# Mutating an antibody Fv against ribosomal protein L30

The target is the bacterial 50S ribosomal protein L30: MLRIKLVKSPIGQNPKNRATTQALGLRKISQVIEKEDTPSVRGMVHAIHHMLQVWDGETLIHDGTKVRKKATRKGRKPSEKRGADK

The starting Fv, numbered sequentially along each chain: VH: QVQLLESGAVLARPGTSVKISCKASGFNFTDSYFHWVKQRPGQGLEWIGGNDPRKGKIMYDPKFQGRVTITADTSTSTVFMELSSLRSEDTAVYYCARYVFWLLYYWGQGTLVTVSS VL: DIQMTQSPSSLSASVGDRVTITCKASQDIGLSLSWYQQKPEKAPKSLIYYADLLLDGVPSRFSGSGSGTDYTLTISSLQPEDFATYYCLQDFNPPFTFGGGTKVEIK

Computed backbone of the complex, before any changes:
């Protein structure tokens, strides 16, 4: 059983991530659920891992609050508005 | 803290059996999935078997021809691997590992098994 | 059975180099791939799970990527403690299978 905690609000997320959050049975911040390790659960956890903490008993294995999305172009900070950066 | 402590090195003759122990501490043993990994000297890692949570049972690599049995004793928090009909190619280090969150997260220190005639 | 082809089998590199290691699966493994580091006479150490999720405490110079059959471990700037052998493991379906390993040596 995977112990999964929601640590970011689904309200600010795109519709796919909100749907994935709901499909896991997570509705509000700090809610904890237990799920069997299945391919579908793995896919859902991976898709929204930035919103989750995953626990193995008392040990925090994954902490979504520390996950940074990979910036555009290999380690560059997001400066996606190139005209604005001039 | 989570620890996996394996039993000591074994010297064995071909055709005999060996039983390796892996004592676990620092976590709930009954909610745990344990796997065994073989490494021949100078060679890579090879999965032997373990309890796959998706299958609800212990799975084995058929390469071992049914010679491997993985068991557990919850009263002592210990996992065992027994390898029978030993051959020279079974000379290797054997690791126990705890399968957690889709990886082998915790590893024992390894048990050297030497099979010589 | 799922075959994992890891390349290169060895490489020589200097401190500060970018290192790239690949694993190719014989079928789609759905991101069910993890990466391990092993130093001589030591047990393997877990680095990355589910293709690209970095374990807590693993330096950020390590990263994973890939999907389907093709997966990559990258070390952005090699450090002295990174000279080791690296393995991938697929856990999509038993029997689980390791790649053949990549030994990273000092040039």
């Amino acid at each position: 059983m995977l112990r999964i905690k929601l640590v970011k609000s689904p309200i600010g997320q795109n519709p796919k991530n909100r749907a994935t959050t709901q499909a896991l049975g997570l509705r509000k911040i700090s809610q904890v659920i237990e799920k069997e390790d299945t391919p579908s659960v793995r896919g859902m956890v991976h898709a929204i891992h930035h919103m989750l903490q995953v626990w193995d008993g008392e040990t925090l294995i994954h902490d979504g609050t520390k996950v940074r999305k990979k910036a555009t172009r290999k380690g560059r900070k997001p400066s996606e508005k190139r005209g604005a950066d001039k | 803290q989570v620890q996996l402590l394996e039993s000591g090195a074994v010297l064995a003759r071909p055709g005999t059996s060996v039983k390796i122990s892996c004592k676990a501490s620092g976590f709930n043993f009954t909610d745990s999935y344990f796997h065994w990994v073989k490494q021949r000297p100078g060679q890579g890692l090879e999965w032997i078997g373990g309890n796959d949570p998706r299958k609800g049972k212990i799975m084995y690599d058929p390469k071992f021809q049914g010679r491997v049995t993985i068991t557990a004793d919850t009263s002592t928090s210990t996992v065992f691997m027994e390898l029978s009909s030993l051959r020279s190619e079974d000379t290797a280090v054997y690791y126990c590992a705890r399968y957690v969150f889709w990886l082998l997260y915790y590893w024992g220190q390894g048990t050297l098994v030497t099979v010589s005639s | 059975d799922i075959q994992m082809t890891q390349s290169p089998s060895s490489l020589s590199a200097s401190v500060g180099d970018r290192v790239t290691i690949t694993c190719k699966a014989s079928q789609d493994i759905g991101l069910s791939l993890s990466w391990y580091q092993q130093k001589p006479e030591k047990a393997p150490k877990s680095l990355i799970y589910y293709a690209d999720l970095l374990l807590d405490g693993v330096p950020s110079r390590f990263s994973g990527s890939g999907s389907g059959t093709d997966y990559t471990l990258t070390i952005s700037s090699l450090q002295p403690e990174d000279f080791a052998t690296y393995y991938c493991l697929q856990d999509f379906n038993p029997p689980f299978t390791f790649g053949g390993g990549t030994k990273v040596e000092i040039k």

All structures and binding effects described here were predicted by computer, not measured.

## Step 1: H:P53I, H:Y99D and H:Y105P

H:P53I in CDR-H2, with H:Y99D and H:Y105P in CDR-H3, lowered predicted affinity. (H: and L: mark the antibody's heavy and light chains; unprefixed residues belong to the target.) Neither design could be placed reliably on L30, so no contacts explained the drop. The starting Fv remained the reference, the best design so far, on which each step built.

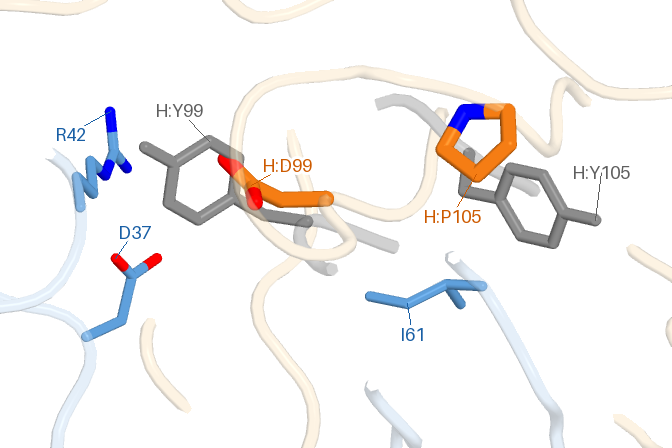
H:Y99D and H:Y105P near D37, R42 and I61, with old side chains gray, new ones orange and target residues blue. Each close-up shows one of several predicted models, with close polar atoms joined by dashes; the text follows the consensus of the predictions, so the two can differ.

## Step 2: L:L31N and L:D56V

With L:L31N in CDR-L1 and L:D56V in CDR-L2, predicted affinity was higher, and the pair entered the reference. The Fv now had a defined pose, with L:V56 against L60, I61 and H62, while L:N31 made no consistent contact. Valine plausibly suited this largely nonpolar strand better than aspartate, although the mutations were not tested separately.

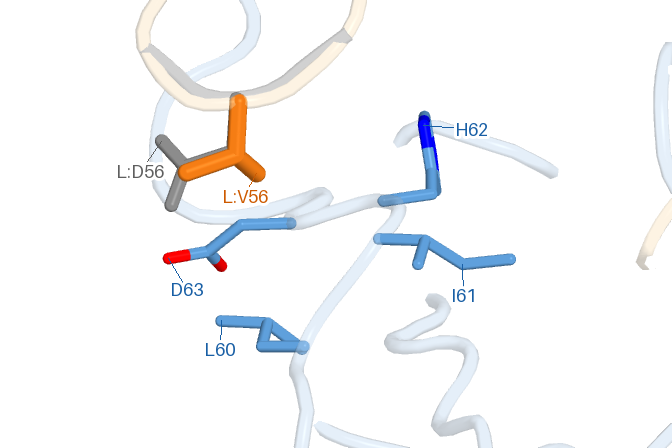
L:D56V beside L60, I61, H62 and D63, with the old binder laid onto the new pose.

## Step 3: H:Y105T

H:Y105T left predicted affinity essentially unchanged and was not kept. The tyrosine had rested on I61, which threonine only grazed, and H:Y106 lost its hydrogen bond to D56. At this stage the aromatic ring appeared dispensable.

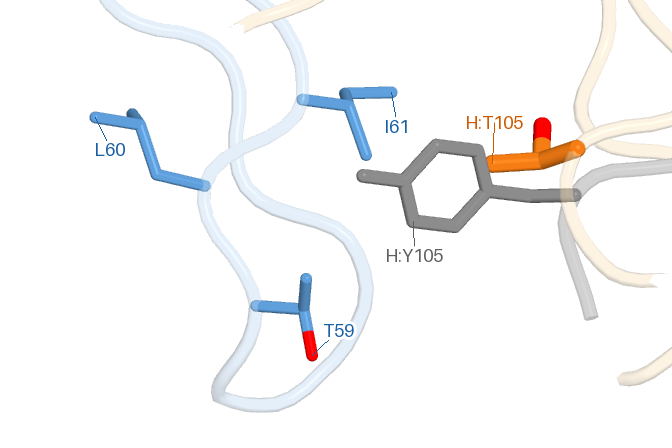
H:Y105T near T59, L60 and I61.

## Step 4: H:Y105D

Predicted affinity was much lower with H:Y105D, so the tyrosine stayed. The variant no longer had a reliable pose. Since threonine had been tolerated, the likelier problem was the negative charge, which would be costly beside nonpolar I61 and acidic D56.

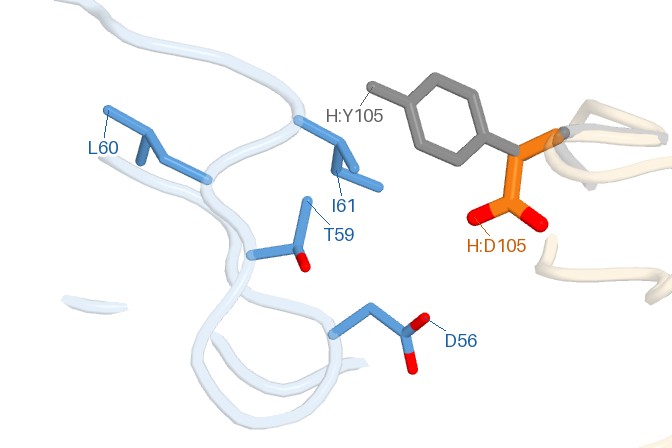
H:Y105D near D56, T59, L60 and I61, with the variant laid onto the earlier pose.

## Step 5: L:S32D

L:S32D in CDR-L1 raised predicted affinity and was carried forward. Serine had only brushed R42, whereas aspartate formed a salt bridge with it, and the pose shifted. Pairing this helix arginine with an opposite charge probably accounted for the gain.

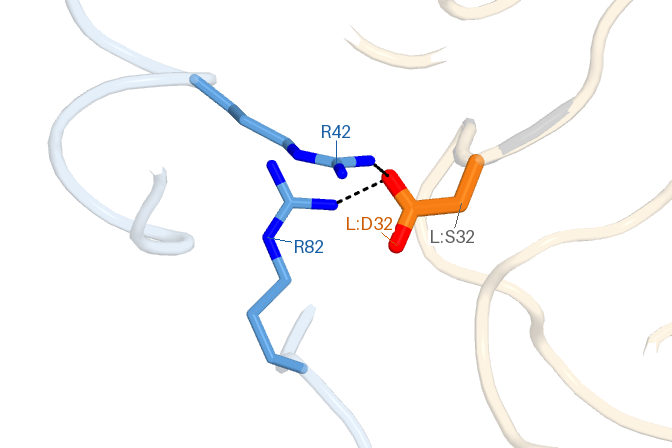
L:S32D with R42 and R82, with the old binder laid onto the new pose.

## Step 6: L:L53V

L:L53V in CDR-L2 gave lower predicted affinity and was discarded. Leucine had spanned H46 and H49, but the shorter valine reached only H49. The pose shifted, bringing H:R54 against P39 and H:F101 against H62, which apparently did not make up for the loss.

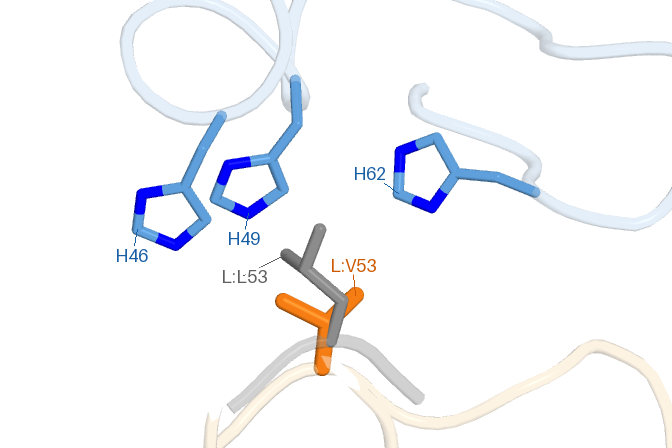
L:L53V near H46, H49 and H62.

## Step 7: H:N28D, L:Y49S and L:Y50N

Together, H:N28D, L:Y49S and L:Y50N produced higher predicted affinity and a new reference. In CDR-L2, L:Y50 had lain against R42 and H46; asparagine kept touching R42, hydrogen-bonded to it and made a backbone hydrogen bond to H46. The framework serine gave up the packing and hydrogen bond of L:Y49 with H62. Position H:28 in CDR-H1 had no lasting contact either way.

In the shifted pose, H:F101 traded V45 for H62, H:W102 gained D37 and V41, and H:Y99 lost a hydrogen bond to R42. Removing bulky rings may have let CDR-H3 settle differently, but no single mutation could be credited.

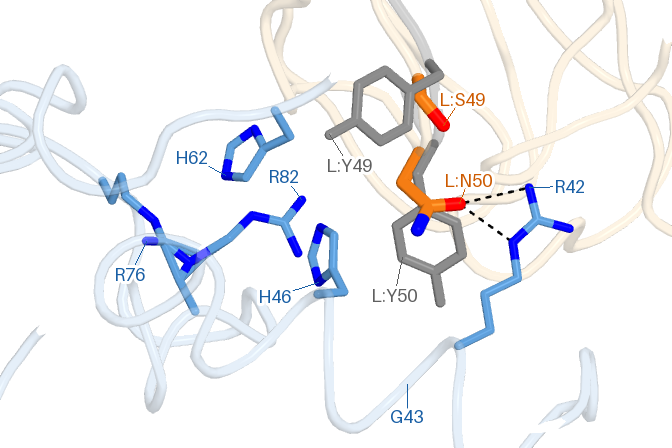
L:Y50N and L:Y49S near R42, H46 and H62.

## Step 8: H:P53R, L:N31L and L:F96L

Predicted affinity was much higher after H:P53R, L:N31L and L:F96L, and all three were kept. The restored L:L31 leaned on H46, which asparagine had scarcely reached. H:R53 gave up the proline's contact with D37, and position L:96 in CDR-L3 engaged the target neither before nor after.

The gain may have been partly indirect. H:R54 left the repulsive neighborhood of R42 and formed a salt bridge with D37, H:F101 made a backbone hydrogen bond to D37, and H:D31 met M1. Hydrogen bonds from H:W102 to D37 and from the L:N50 backbone to H46 were lost.

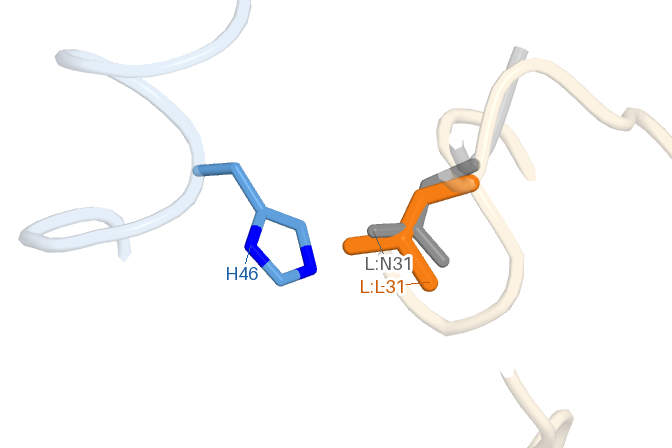
L:N31L beside H46.

## Step 9: H:V100I, H:Y105L and L:N50Y

Combining H:V100I, H:Y105L and L:N50Y lowered predicted affinity sharply, and the reference stood. H:I100 added L2 to its contact with D56, and H:L105 still touched I61. L:Y50 covered R42 and H46 but lacked the asparagine's hydrogen bond to R42.

H:R54, H:F101 and H:W102 all lost polar links to D37. H:R53 took over the salt bridge, but also came close to the like-charged R42. Extra packing apparently could not replace the disturbed network.

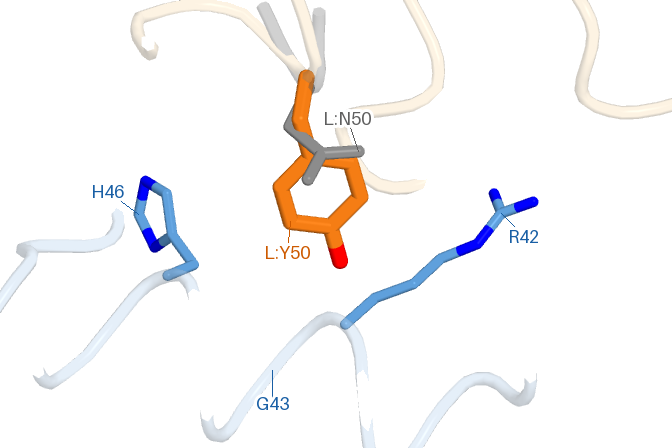
L:N50Y near R42, G43 and H46.

## Step 10: H:R54K, H:W102L and L:N50D

H:R54K, H:W102L and L:N50D were rejected, with a far lower predicted affinity. The tryptophan in CDR-H3 had contacted L2, D37, V41, R42 and V45 and hydrogen-bonded to the backbone of D37 and T38. Leucine, smaller and without a side-chain donor, retained only R42.

H:K54 lost the D37 salt bridge despite keeping its charge, and L:D50 turned from R42 to H46. Losing the tryptophan was a plausible main cause, though it was not isolated.

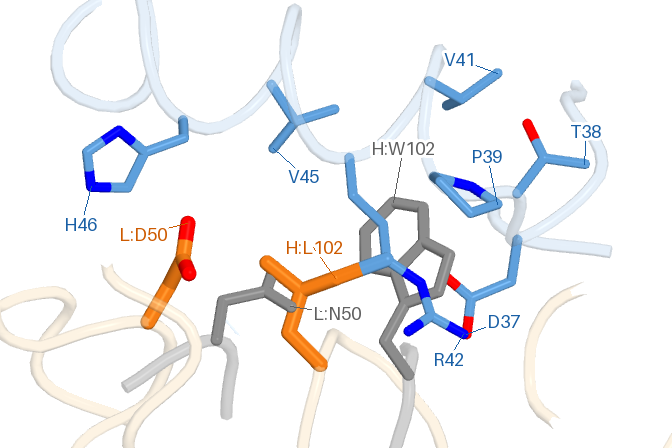
H:W102L and L:N50D near D37, T38, V41, R42, V45 and H46.

## Step 11: H:F101N

H:F101N alone made predicted affinity much lower and was dropped. Phenylalanine had nestled among L2, V54, I61 and H62; asparagine kept only L2 and I61 and lost the backbone hydrogen bond to D37. The H:R54 salt bridge and the bonds from H:W102 to the D37 and T38 backbone also vanished. The ring seemed both to fill a hydrophobic patch and to hold its neighbors in place.

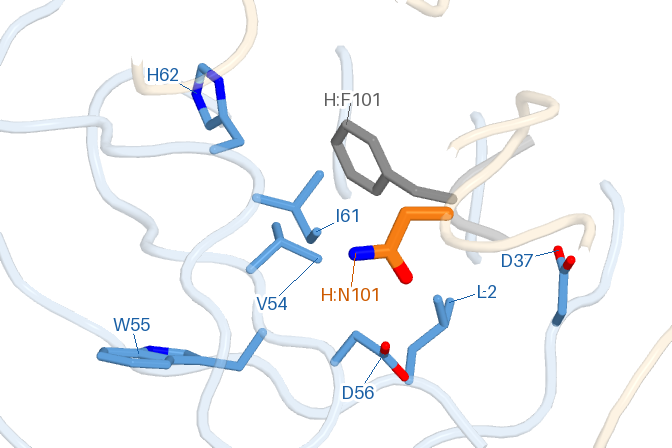
H:F101N among L2, D37, V54, I61 and H62.

## Step 12: H:Y105I

With H:Y105I, predicted affinity fell, so tyrosine was retained. Both side chains touched I61, and the contacts did not explain the difference. Threonine had been tolerated in an earlier reference, so a strict need for a ring could not be inferred.

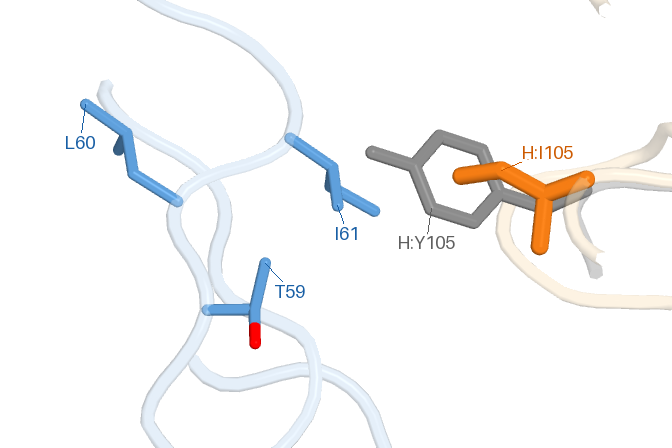
H:Y105I near T59, L60 and I61.

## Step 13: H:Y105W, L:D52E and L:V56F

A much lower predicted affinity followed H:Y105W, L:D52E and L:V56F, and none was kept. H:W105 preserved the I61 contact, and L:E52 in CDR-L2 still touched and hydrogen-bonded to H46. L:F56 held L60 and the backbone pairing with I61 but lost the valine's contacts with H62 and D63.

Hydrogen bonds from H:F101 to D37 and from H:W102 to T38 and R42 also disappeared, suggesting that the larger side chains unsettled the fit.

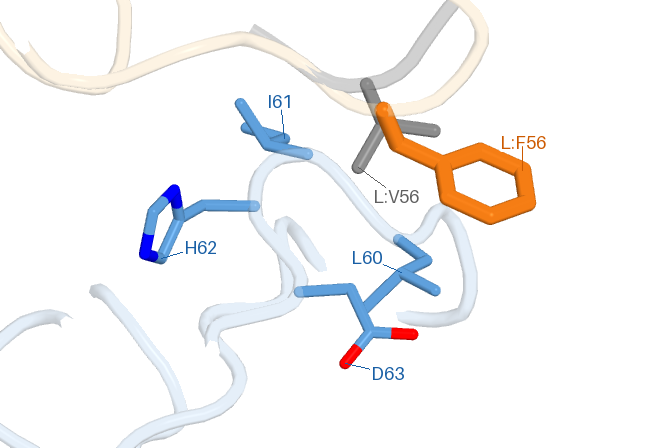
L:V56F beside L60, I61, H62 and D63.

## Step 14: L:L31I and L:D91G

L:L31I with L:D91G reduced predicted affinity, leaving the reference in place. Isoleucine still met H46, but glycine removed the CDR-L3 salt bridge to R42, the more obvious loss. H:F101 also let go of L2 and D37, and H:D31 lost its packing against M1.

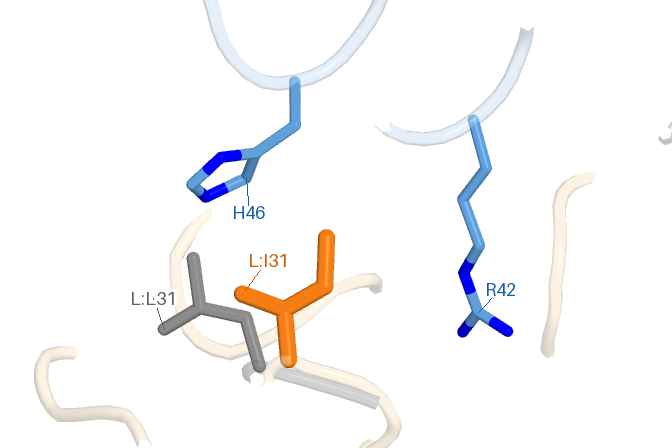
L:L31I near R42 and H46.

## Step 15: H:V100I, H:W102F and L:V56D

Predicted affinity dropped steeply for H:V100I, H:W102F and L:V56D, which were set aside. The pose shifted, and H:I100 met D85 instead of D56. H:F102 touched only R42 and I61, without the tryptophan's hydrogen bonds, while L:D56 came away from the L60–D63 stretch. Weakening both anchors at once probably dislodged the Fv.

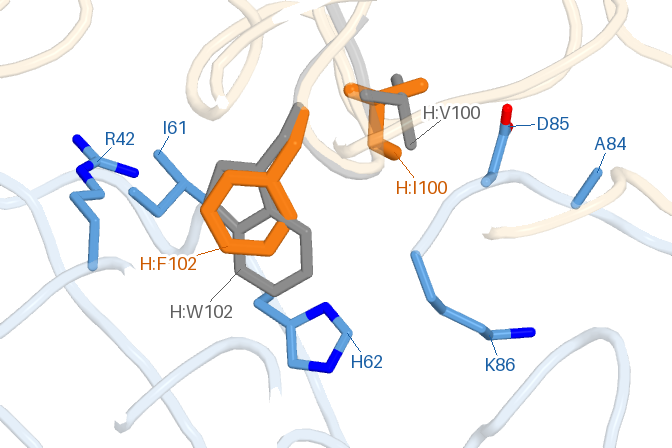
H:W102F and H:V100I near R42, I61 and D85, with the old binder laid onto the new pose.

## Step 16: H:V100L, L:D32S and L:V56D

H:V100L, L:D32S and L:V56D gave a far lower predicted affinity and were not adopted. H:L100 added L2 and I61 contacts, but L:S32 gave up the R42 salt bridge that had accompanied the gain in step 5. L:D56 stayed on L60 and I61 and paired with K66, yet lost H62 and sat near the like-charged D63. H:R54 also lost D37. The new contacts seemingly did not offset these costs.

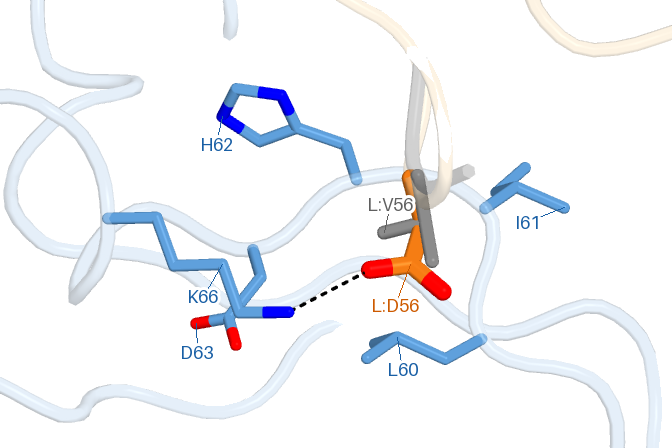
L:V56D near L60, I61, H62, D63 and K66.

## Step 17: H:R98Y and H:Y105W

For H:R98Y with H:Y105W, both in CDR-H3, predicted affinity was much lower, and the reference was retained. H:R98 had formed a salt bridge with D56 and H:Y105 had rested on I61; the variant could not be placed reliably. The lost charge pair, the added bulk or both may have been responsible.

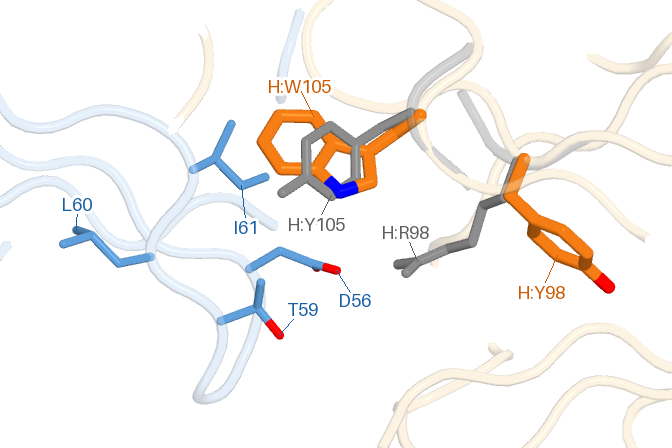
H:Y105W and H:R98Y near D56, T59, L60 and I61, with the variant laid onto the earlier pose.

## The final design

The best design came from step 8: VH: QVQLLESGAVLARPGTSVKISCKASGFDFTDSYFHWVKQRPGQGLEWIGGNDRRKGKIMYDPKFQGRVTITADTSTSTVFMELSSLRSEDTAVYYCARYVFWLLYYWGQGTLVTVSS VL: DIQMTQSPSSLSASVGDRVTITCKASQDIGLDLSWYQQKPEKAPKSLISNADLLLVGVPSRFSGSGSGTDYTLTISSLQPEDFATYYCLQDFNPPLTFGGGTKVEIK

It carried H:N28D, H:P53R, L:S32D, L:Y49S, L:Y50N, L:D56V and L:F96L. Its predicted affinity was much higher than that of the starting Fv, and its interface was modelled with confidence.

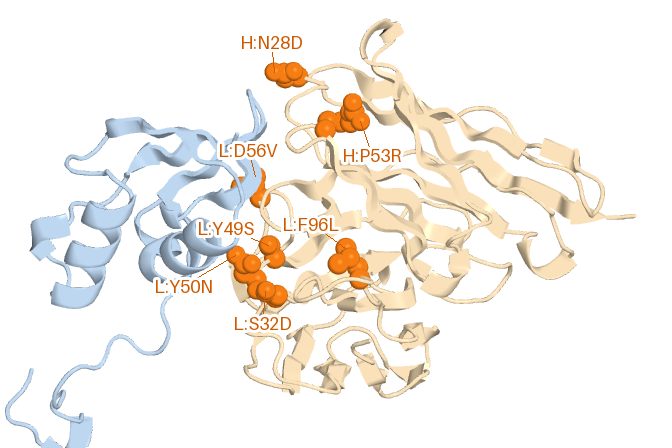
The final complex, with the target pale blue, the binder pale orange and side chains that differ from the start as orange spheres.

## What L30 wants from a binder

The predictions favored an aromatic core in CDR-H3: phenylalanine at H:101 against L2, V54, I61 and H62, and tryptophan at H:102 against V41, R42 and V45, hydrogen-bonded to the D37–T38 backbone. Around it they favored complementary charges, with L:D32 and L:D91 on R42, H:R54 on D37 and H:R98 on D56. Elsewhere, they favored a small polar L:N50 beside R42, leucines at L:31 and L:53 against H46, and a compact nonpolar L:V56 along L60–D63.

The clearest evidence came from the single mutations at H:101, H:105, L:32 and L:53; most other preferences were inferred from combinations. The predictions argued against shrinking the aromatic core or L:L53, breaking the salt bridges, placing aspartate at H:105 or L:56, and adding bulk at H:100, H:105 or L:56.